Designing a minibinder against pyrrolidone-carboxylate peptidase

A tyrosine stands out at this site, the only residue contributed by a strand to a surface otherwise built from helices and loops. It belongs to pyrrolidone-carboxylate peptidase from Cyanophyceae, our target for a minibinder of 68 residues. Every structure here was modeled and every effect on binding computed, so please take them as predictions rather than measurements.

The target sequence: MRGKILLTSFQPWLEHHTSNASDDLLCQLKARRLAFADFLFLHHLPVETAIASAKTIQAIAAYQPDLVLCCGMAEKRDRLTVESQAFYQGQQLQTRLDLQALTAPLEFTEISDDAGKFVCEGLYFQVLKHLQRQQSQARTLFLHVPLLTAANRPLILRDVETMLHWLLHNVLAFPIDP

The starting binder: QQREFIRAEILRFRDRLIELAALFFEMFKENEDDDDDDDVEDIAQDFLELLVELGRELLRRLEAAQQQ

Folding the sequences together gives this model.
């Protein structure tokens, strides 16, 4: 039938932030009322690895998504980036997704191999490990979102929709309705 | 000053521990009536790993304050 996509975002990162770019992205996607998949938006994860991971794992168990797209803010990046790996506590896990193929049609997205050393990398690692332990067919990807501006927002939204279509069709074998 | 900060951090850790346990207890309950033992073991492993991470987060917060 239709694929099921869980998307996650973080609450504001610092005191001076009124929002988090990851949540700004989720709000923009939600407002577009996309119909090519079933969507569950898990907003405002706390900026704490353990609780953010636990909430995401609970949502995975309850919703049974085909794709988990974890989003975090990358204030110092100027493009959307997809993370190839997570290092956490001396261990390393890599995505099994072909990121070169995924990003080939994208015009504002790059591949990153450094998800950072904090909550974002920890969450990505824990979700990768959880799905691996479950021997799940679900796929996960971590997306680092730059600050959204009037200039970059349409490019980022187009790339996110393109990557979601690509993942559902090419990796998860769901048909894409027009 | 430092004692009150440490006390506040321990209370925060307690609150996070309670929340973590509640989340995983609900997952344990949903699987208690199922005959799938592998799911229960996986839930237990996830819980223990995140419990360790919660403790590491406390340590990082205490270390950061030490560098004021």
């Amino acid at each position: 039938m239709r694929g099921k996509i869980l998307l996650t975002s973080f609450q504001p990162w610092l005191e001076h932030h009124t929002s988090n770019a990851s949540d700004d992205l989720l709000c923009q996607l939600k407002a577009r009322r996309l119909a090519f998949a079933d969507f569950l938006f898990l907003h405002h994860l706390p900026v704490e690895t353990a609780i953010a991971s636990a909430k995401t794992i609970q949502a995975i168990a309850a919703y049974q998504p085909d794709l988990v797209l974890c989003c975090g803010m990358a204030e110092k990046r100027d493009r959307l980036t997809v993370e190839s790996q997570a290092f956490y506590q001396g261990q390393q896990l890599q995505t099994r997704l072909d990121l070169q193929a995924l990003t080939a049609p994208l015009e504002f997205t790059e591949i990153s191999d450094d998800a950072g050393k904090f909550v974002c990398e920890g969450l990505y690692f824990q979700v990768l490990k959880h799905l691996q332990r479950q021997q799940s067919q679900a796929r996960t990807l971590f997306l680092h979102v730059p600050l959204l501006t009037a200039a970059n927002r349409p490019l980022i939204l187009r790339d996110v929709e393109t990557m979601l279509h690509w993942l559902l069709h090419n990796v998860l074998a769901f048909p894409i309705d027009p | 000053q430092q004692r009150e900060f440490i006390r506040a951090e321990i209370l925060r850790f307690r609150d996070r521990l309670i929340e973590l346990a509640a989340l995983f207890f609900e997952m344990f309950k949903e699987n208690e009536d199922d005959d799938d033992d592998d799911d229960v073991e996986d839930i237990a492993q996830d819980f223990l790993e995140l419990l360790v991470e919660l403790g590491r987060e406390l340590l990082r917060r205490l270390e950061a304050a030490q560098q004021q």

That tyrosine is Tyr88. Near it, the target offered a largely nonpolar patch of Ala50, Ile51, Ala54 and Ile57, bordered by Glu48 and Lys55, and a polar stretch of Lys129, His130, Arg133 and Gln134. The binder's first helix ran along the patch, while its second reached from the polar stretch to Tyr88. Mutations always refer to the binder, and each variant was built on and compared with the best design so far, which I will call the incumbent.

Variant 1. The Leu23Ile and Ile43Tyr variant showed better predicted binding. On the first helix, Leu23 had rested against the target's Ala54 and Lys55, whereas isoleucine met Ala54 and Gln58. On the second, Ile43 had made no lasting contact, but the longer, aromatic tyrosine reached the target's His130. Binder Asp39 also gained a hydrogen bond to Gln134, while binder Glu57 lost its contacts with Thr49 and the Ala50 backbone. The new ring contact is a plausible source of the gain, though the mutations arrived together and neither can claim the credit. Both were carried forward in the new incumbent.

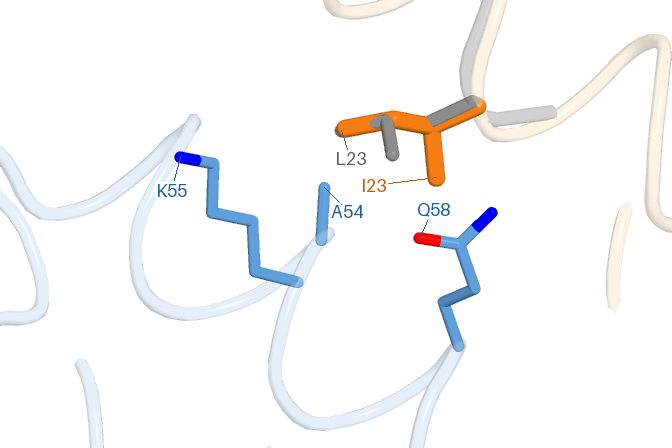
Leu23Ile, with the old side chain in gray, the new one in orange, and target residues Ala54, Lys55 and Gln58 in blue. Dashes in these pictures mark polar contacts in a single prediction; a bond that most other predictions lack is treated as absent in the text.

Variant 2. Asp46Glu, within the binder's second helix, had a roughly neutral influence on predicted binding. Aspartate had touched the target's Ile57, hydrogen-bonded to His130 and formed a salt bridge with Arg133. Glutamate kept all of this and added packing against His130, but binder Tyr43 lost that same histidine, and binder Asp39 and Gln45 lost contacts with Gln134 and Arg133. The longer acid apparently traded one set of interactions for another, and the incumbent stayed.

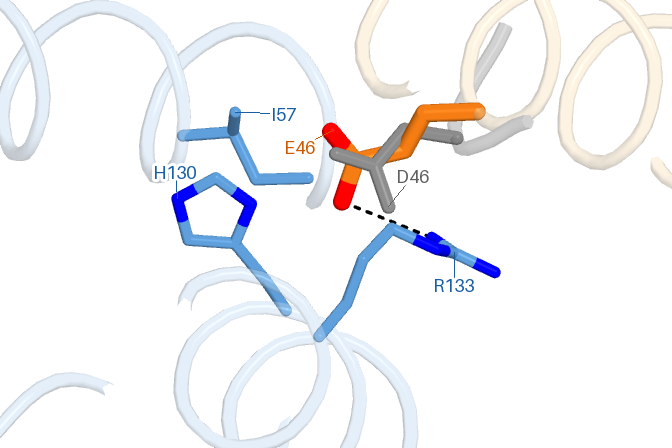
Asp46Glu beside target residues Ile57, His130 and Arg133.

Variant 3. Glu19Gly together with Glu26Ser was expected to weaken the complex. Binder Glu19 had lain against the target's Ile51 and paired its charge with Lys55, and glycine did neither. Glu26 had only grazed Gln58, serine made no stable contact, and the bond from binder Asp39 to Gln134 also went. I suspect position 19, since glycine both removes a working side chain and tends to destabilize a helix, but the pair was not separated. Neither mutation was kept.

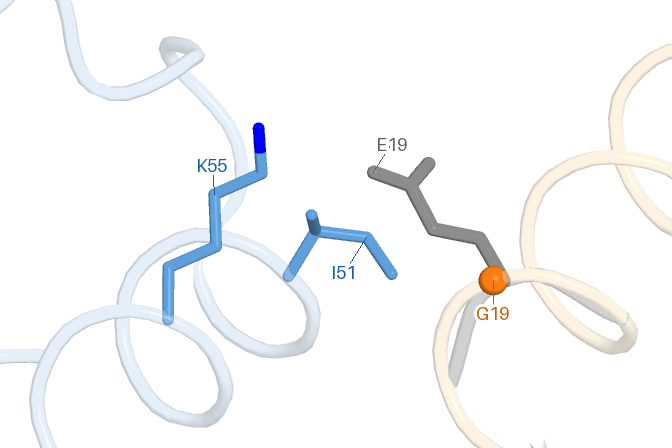
Glu19Gly beside target residues Ile51 and Lys55.

Variant 4. The Arg16Ala variant's predicted affinity for the target was about maintained. Arginine, on the first helix, had made a salt bridge with the target's Glu48 and leaned on both Glu48 and Ile51. Alanine retained only Ile51. The bridge from binder Arg12 to Glu48 disappeared too, as did the packing of binder Glu49 on Lys129. Charge pairs at the edge of an interface compete with water, which may explain why these cost so little here. The incumbent kept its arginine.

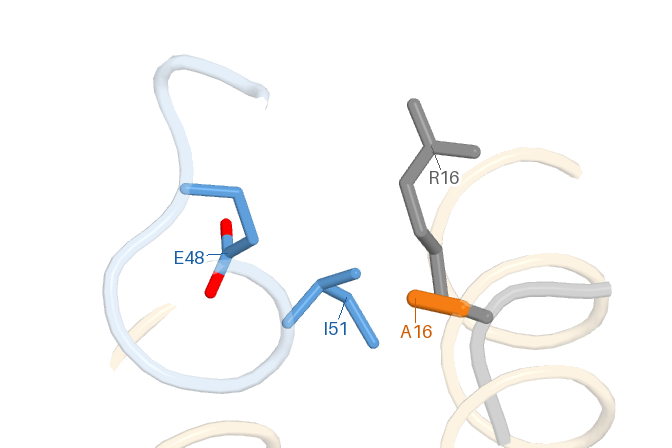
Arg16Ala beside target residues Glu48 and Ile51.

Variant 5. For predicted binding, combining Glu53Trp with Arg56His was very harmful. No reliable bound arrangement emerged, so we can reason only from the old contacts. Binder Glu53 had fitted against the target's Thr49, Ala50 and Tyr88, hydrogen-bonding to Tyr88 and Gln89, and binder Arg56 had also bonded to Gln89. Tryptophan may be too bulky for that corner, and histidine too short to replace arginine. Either could be responsible, and both were discarded.

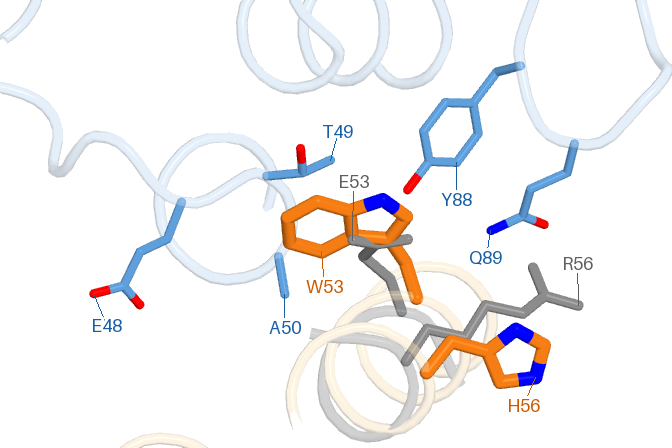
Glu53Trp and Arg56His, laid onto the earlier design's pose, with target residues Glu48, Thr49, Ala50, Tyr88 and Gln89.

Variant 6. Following Glu19Trp and Leu50Gln, the target was predicted to be bound far worse than by the incumbent. Again the binder could not be placed with confidence. Its Leu50, on the second helix, had nestled against the target's Ser53, Ala54 and Gln126, where a polar amide would probably be poorly satisfied. Tryptophan at position 19, meanwhile, gave up the charge that had paired with Lys55. With both changed at once, the blame could not be divided, and the incumbent remained.

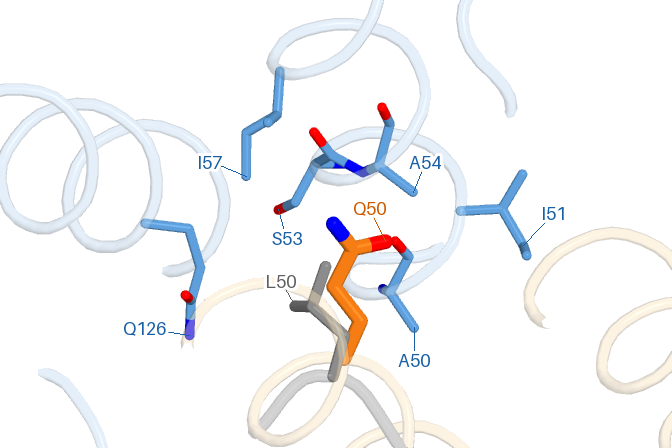
Leu50Gln, laid onto the earlier design's pose, with target residues Ala50, Ile51, Ser53, Ala54, Ile57 and Gln126.

Variant 7. The Met27Glu variant showed much poorer predicted binding. Methionine had extended from the first helix onto the target's Ile57 and Gln58, but glutamate merely brushed Gln58 and Ala61. Binder Asp46 also lost Ile57, and binder Asp39 and Glu49 lost contacts with Gln134 and Lys129. The likely lesson from this single mutation is that Ile57 needs nonpolar cover, which a carboxylate that prefers water cannot supply. Methionine stayed.

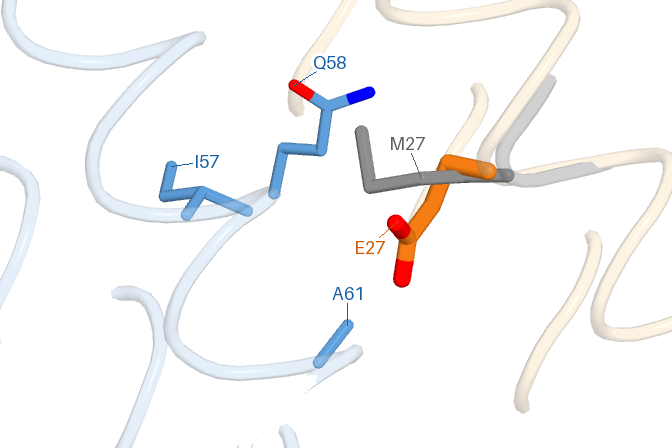
Met27Glu beside target residues Ile57, Gln58 and Ala61.

Variant 8. Leu20Ile, within the first helix, favored binding in the prediction. Leucine had touched only the target's Ile51, while isoleucine spread across Ala50, Ile51 and Ala54. Elsewhere, binder Asp46 gained packing on His130, and binder Arg16 stopped packing on Glu48, though their salt bridge remained. The two side chains are isomers, so this looks like a matter of shape: branching closer to the backbone seems to suit the shallow surface made by the alanines. This variant became the incumbent.

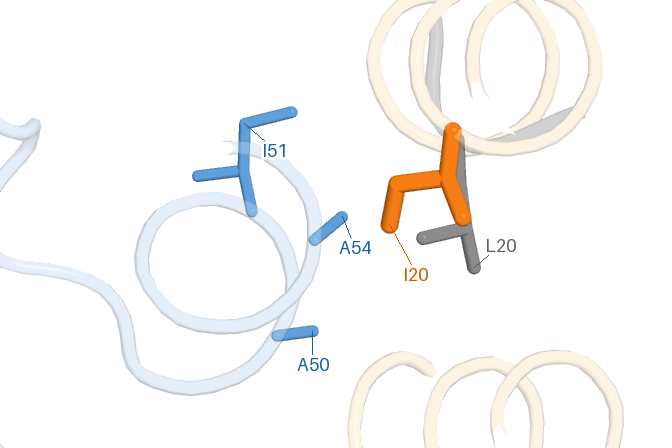
Leu20Ile beside target residues Ala50, Ile51 and Ala54.

Variant 9. Ile20Tyr was expected to weaken the complex severely. Where isoleucine had fitted against the target's Ala50, Ile51 and Ala54, tyrosine left the model without a dependable binding position. Presumably this spot has room for leucine or isoleucine but not for a long, rigid ring ending in a hydroxyl. Isoleucine was retained.

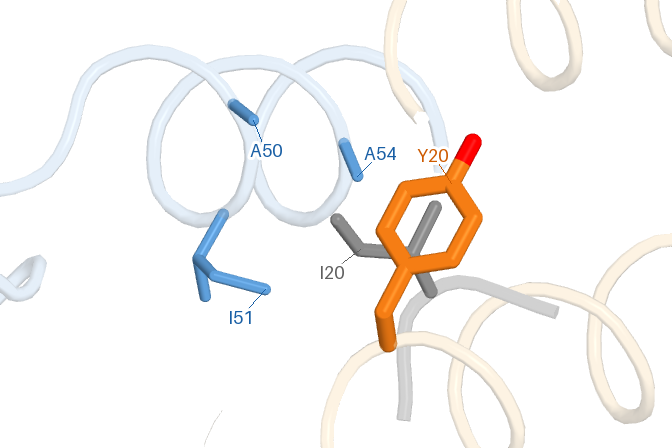
Ile20Tyr with target residues Ala50, Ile51 and Ala54.

Variant 10. With Asp46Glu and Leu54Ala, predicted affinity decreased sharply, and no convincing complex was obtained. Binder Asp46 had engaged the target's Ile57, His130 and Arg133, and binder Leu54 had covered Ala50. Glutamate at position 46 had been tolerated in variant 2, so suspicion falls on the alanine, which could leave a gap over the nonpolar patch. That earlier test used a different incumbent, however, and Leu54Ala was never tried alone. Both mutations were dropped.

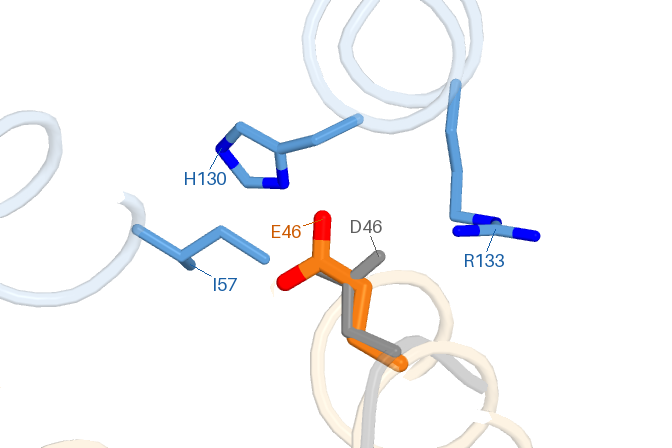
Asp46Glu, laid onto the earlier design's pose, with target residues Ile57, His130 and Arg133.

Variant 11. For predicted binding, Asp42Val was essentially inconsequential. Aspartate, on the second helix, had rested on the target's Arg133 and hydrogen-bonded to Gln134. Valine could not form that bond, but lay against both residues. Long polar side chains have carbon stems to pack against, and that contact may have made up the difference. The incumbent was unchanged.

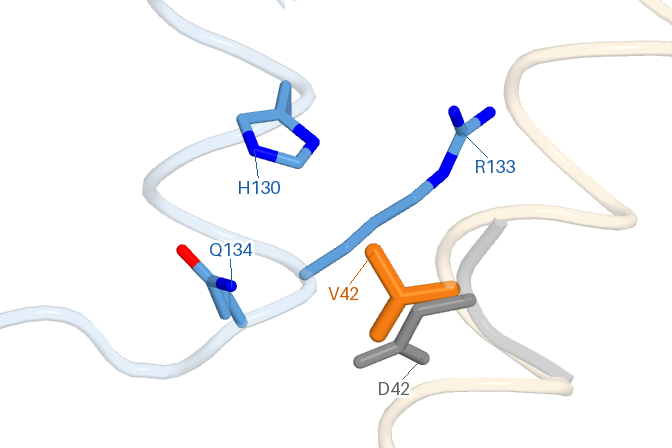
Asp42Val beside target residues His130, Arg133 and Gln134.

Variant 12. After Arg16Ala and Asp38Leu, the target was expected to be held far less well than by the incumbent. As before, alanine kept the target's Ile51, and the bridges from binder positions 12 and 16 to Glu48 were lost. Leu38 only skimmed Ala61, replacing an aspartate with no regular partner. Binder Glu19 and Arg56 also lost packing on Ile51 and Gln89. Since Arg16Ala alone had been neutral before Leu20Ile, these contacts do not readily explain so large a fall. The variant was set aside.

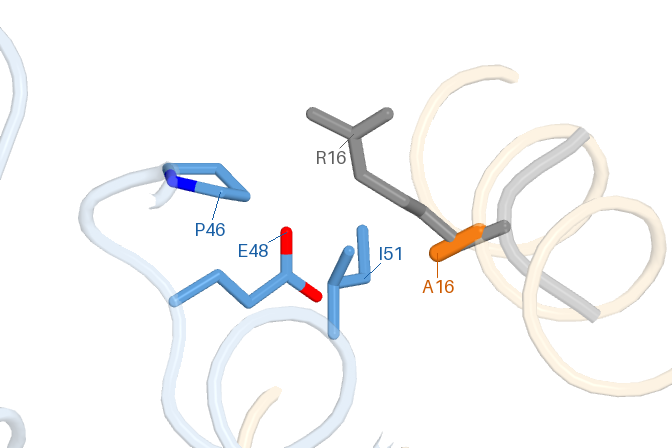
Arg16Ala beside target residues Pro46, Glu48 and Ile51.

Variant 13. The Arg12Gln and Asp39Ser variant showed practically unchanged predicted binding. At binder position 12, a salt bridge with the target's Glu48 became a hydrogen bond. At position 39, a hydrogen bond to Gln134 dwindled to a faint touch, while binder Glu57 gained packing on Thr49. Both mutations lay at the ends of the interface, where neutral polar groups seemed adequate. Neither was adopted.

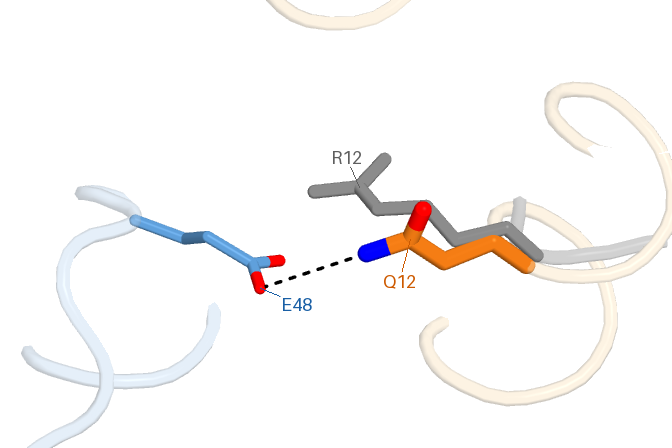
Arg12Gln beside target residue Glu48.

Variant 14. Gln45Glu, in the second helix, was about neutral for modeled binding. Glutamine had packed against the target's Arg133 and hydrogen-bonded to it, and glutamate kept the packing while forming a salt bridge. That might sound like an upgrade, but Arg133 was already paired with binder Asp46 and Glu49, so another acid probably had little to add. The incumbent stood.

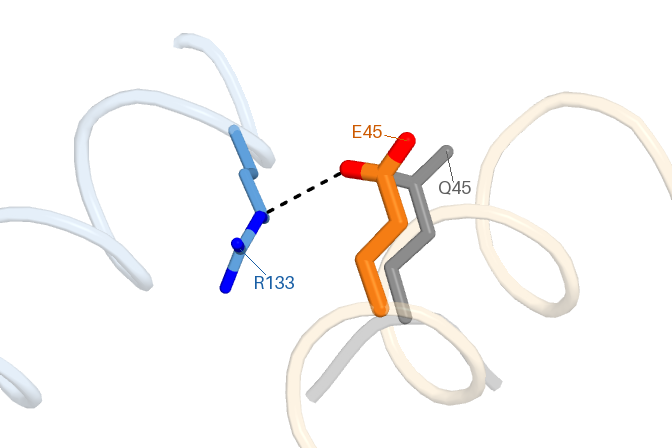
Gln45Glu beside target residue Arg133.

Variant 15. Asp38Leu with Leu58Tyr was expected to leave the complex about as strong as before. Position 38 made no consistent contact with either side chain. Tyr58, unlike the leucine it replaced, reached the target's Glu48 to pack and hydrogen-bond. Binder Glu57 gained packing on Thr49, while binder Arg56 lost packing on Gln89. Leucine at position 38 was thus tolerated in this company, so the fall in variant 12 may have depended on the combination or its background. These mutations were not kept.

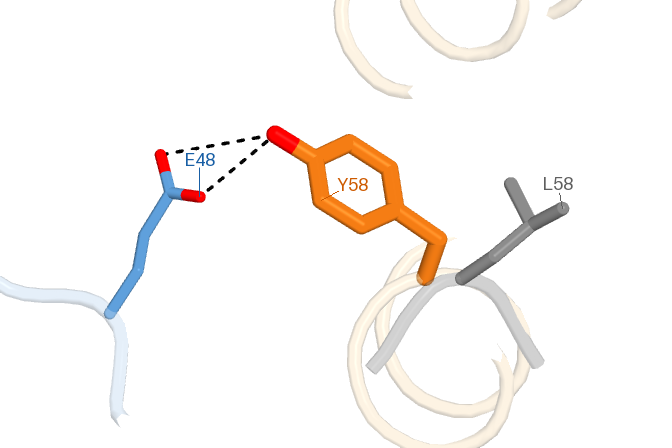
Leu58Tyr beside target residue Glu48.

The best design overall was variant 8, carrying Leu20Ile, Leu23Ile and Ile43Tyr. It had a confidently modeled interface and was predicted to bind far better than the starting design.

The final binder: QQREFIRAEILRFRDRLIEIAAIFFEMFKENEDDDDDDDVEDYAQDFLELLVELGRELLRRLEAAQQQ

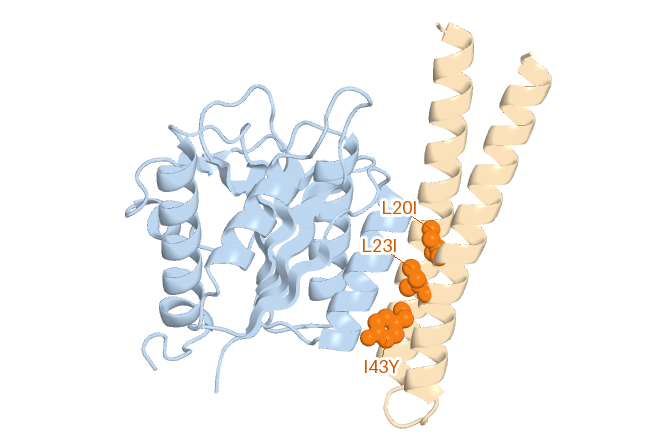
The whole final complex, with the target in pale blue, the binder in pale orange, and side chains that differ from the start as orange spheres.

So what does this target want? The predictions favor well-fitted nonpolar side chains over its Ala50, Ile51, Ala54 and Ile57. The clearest evidence supports isoleucine at binder position 20 and methionine at 27. Ile23 and Tyr43 helped as a pair, and Leu50 and Leu54 look worth preserving, although each was changed only alongside another mutation.

Around that core, with the same caution, the predictions favor binder Glu19 facing the target's Lys55, and binder Glu53 and Arg56 facing Tyr88 and Gln89. Either acid served at position 46, against His130 and Arg133. Positions 12, 39, 42 and 45 accepted the substitutions tried, and extra polar contacts at the rim brought no clear gain. The predictions argue against a bulky ring at position 20, an acid at 27, and assuming that a mutation tolerated in one design, such as Arg16Ala, will be harmless in another.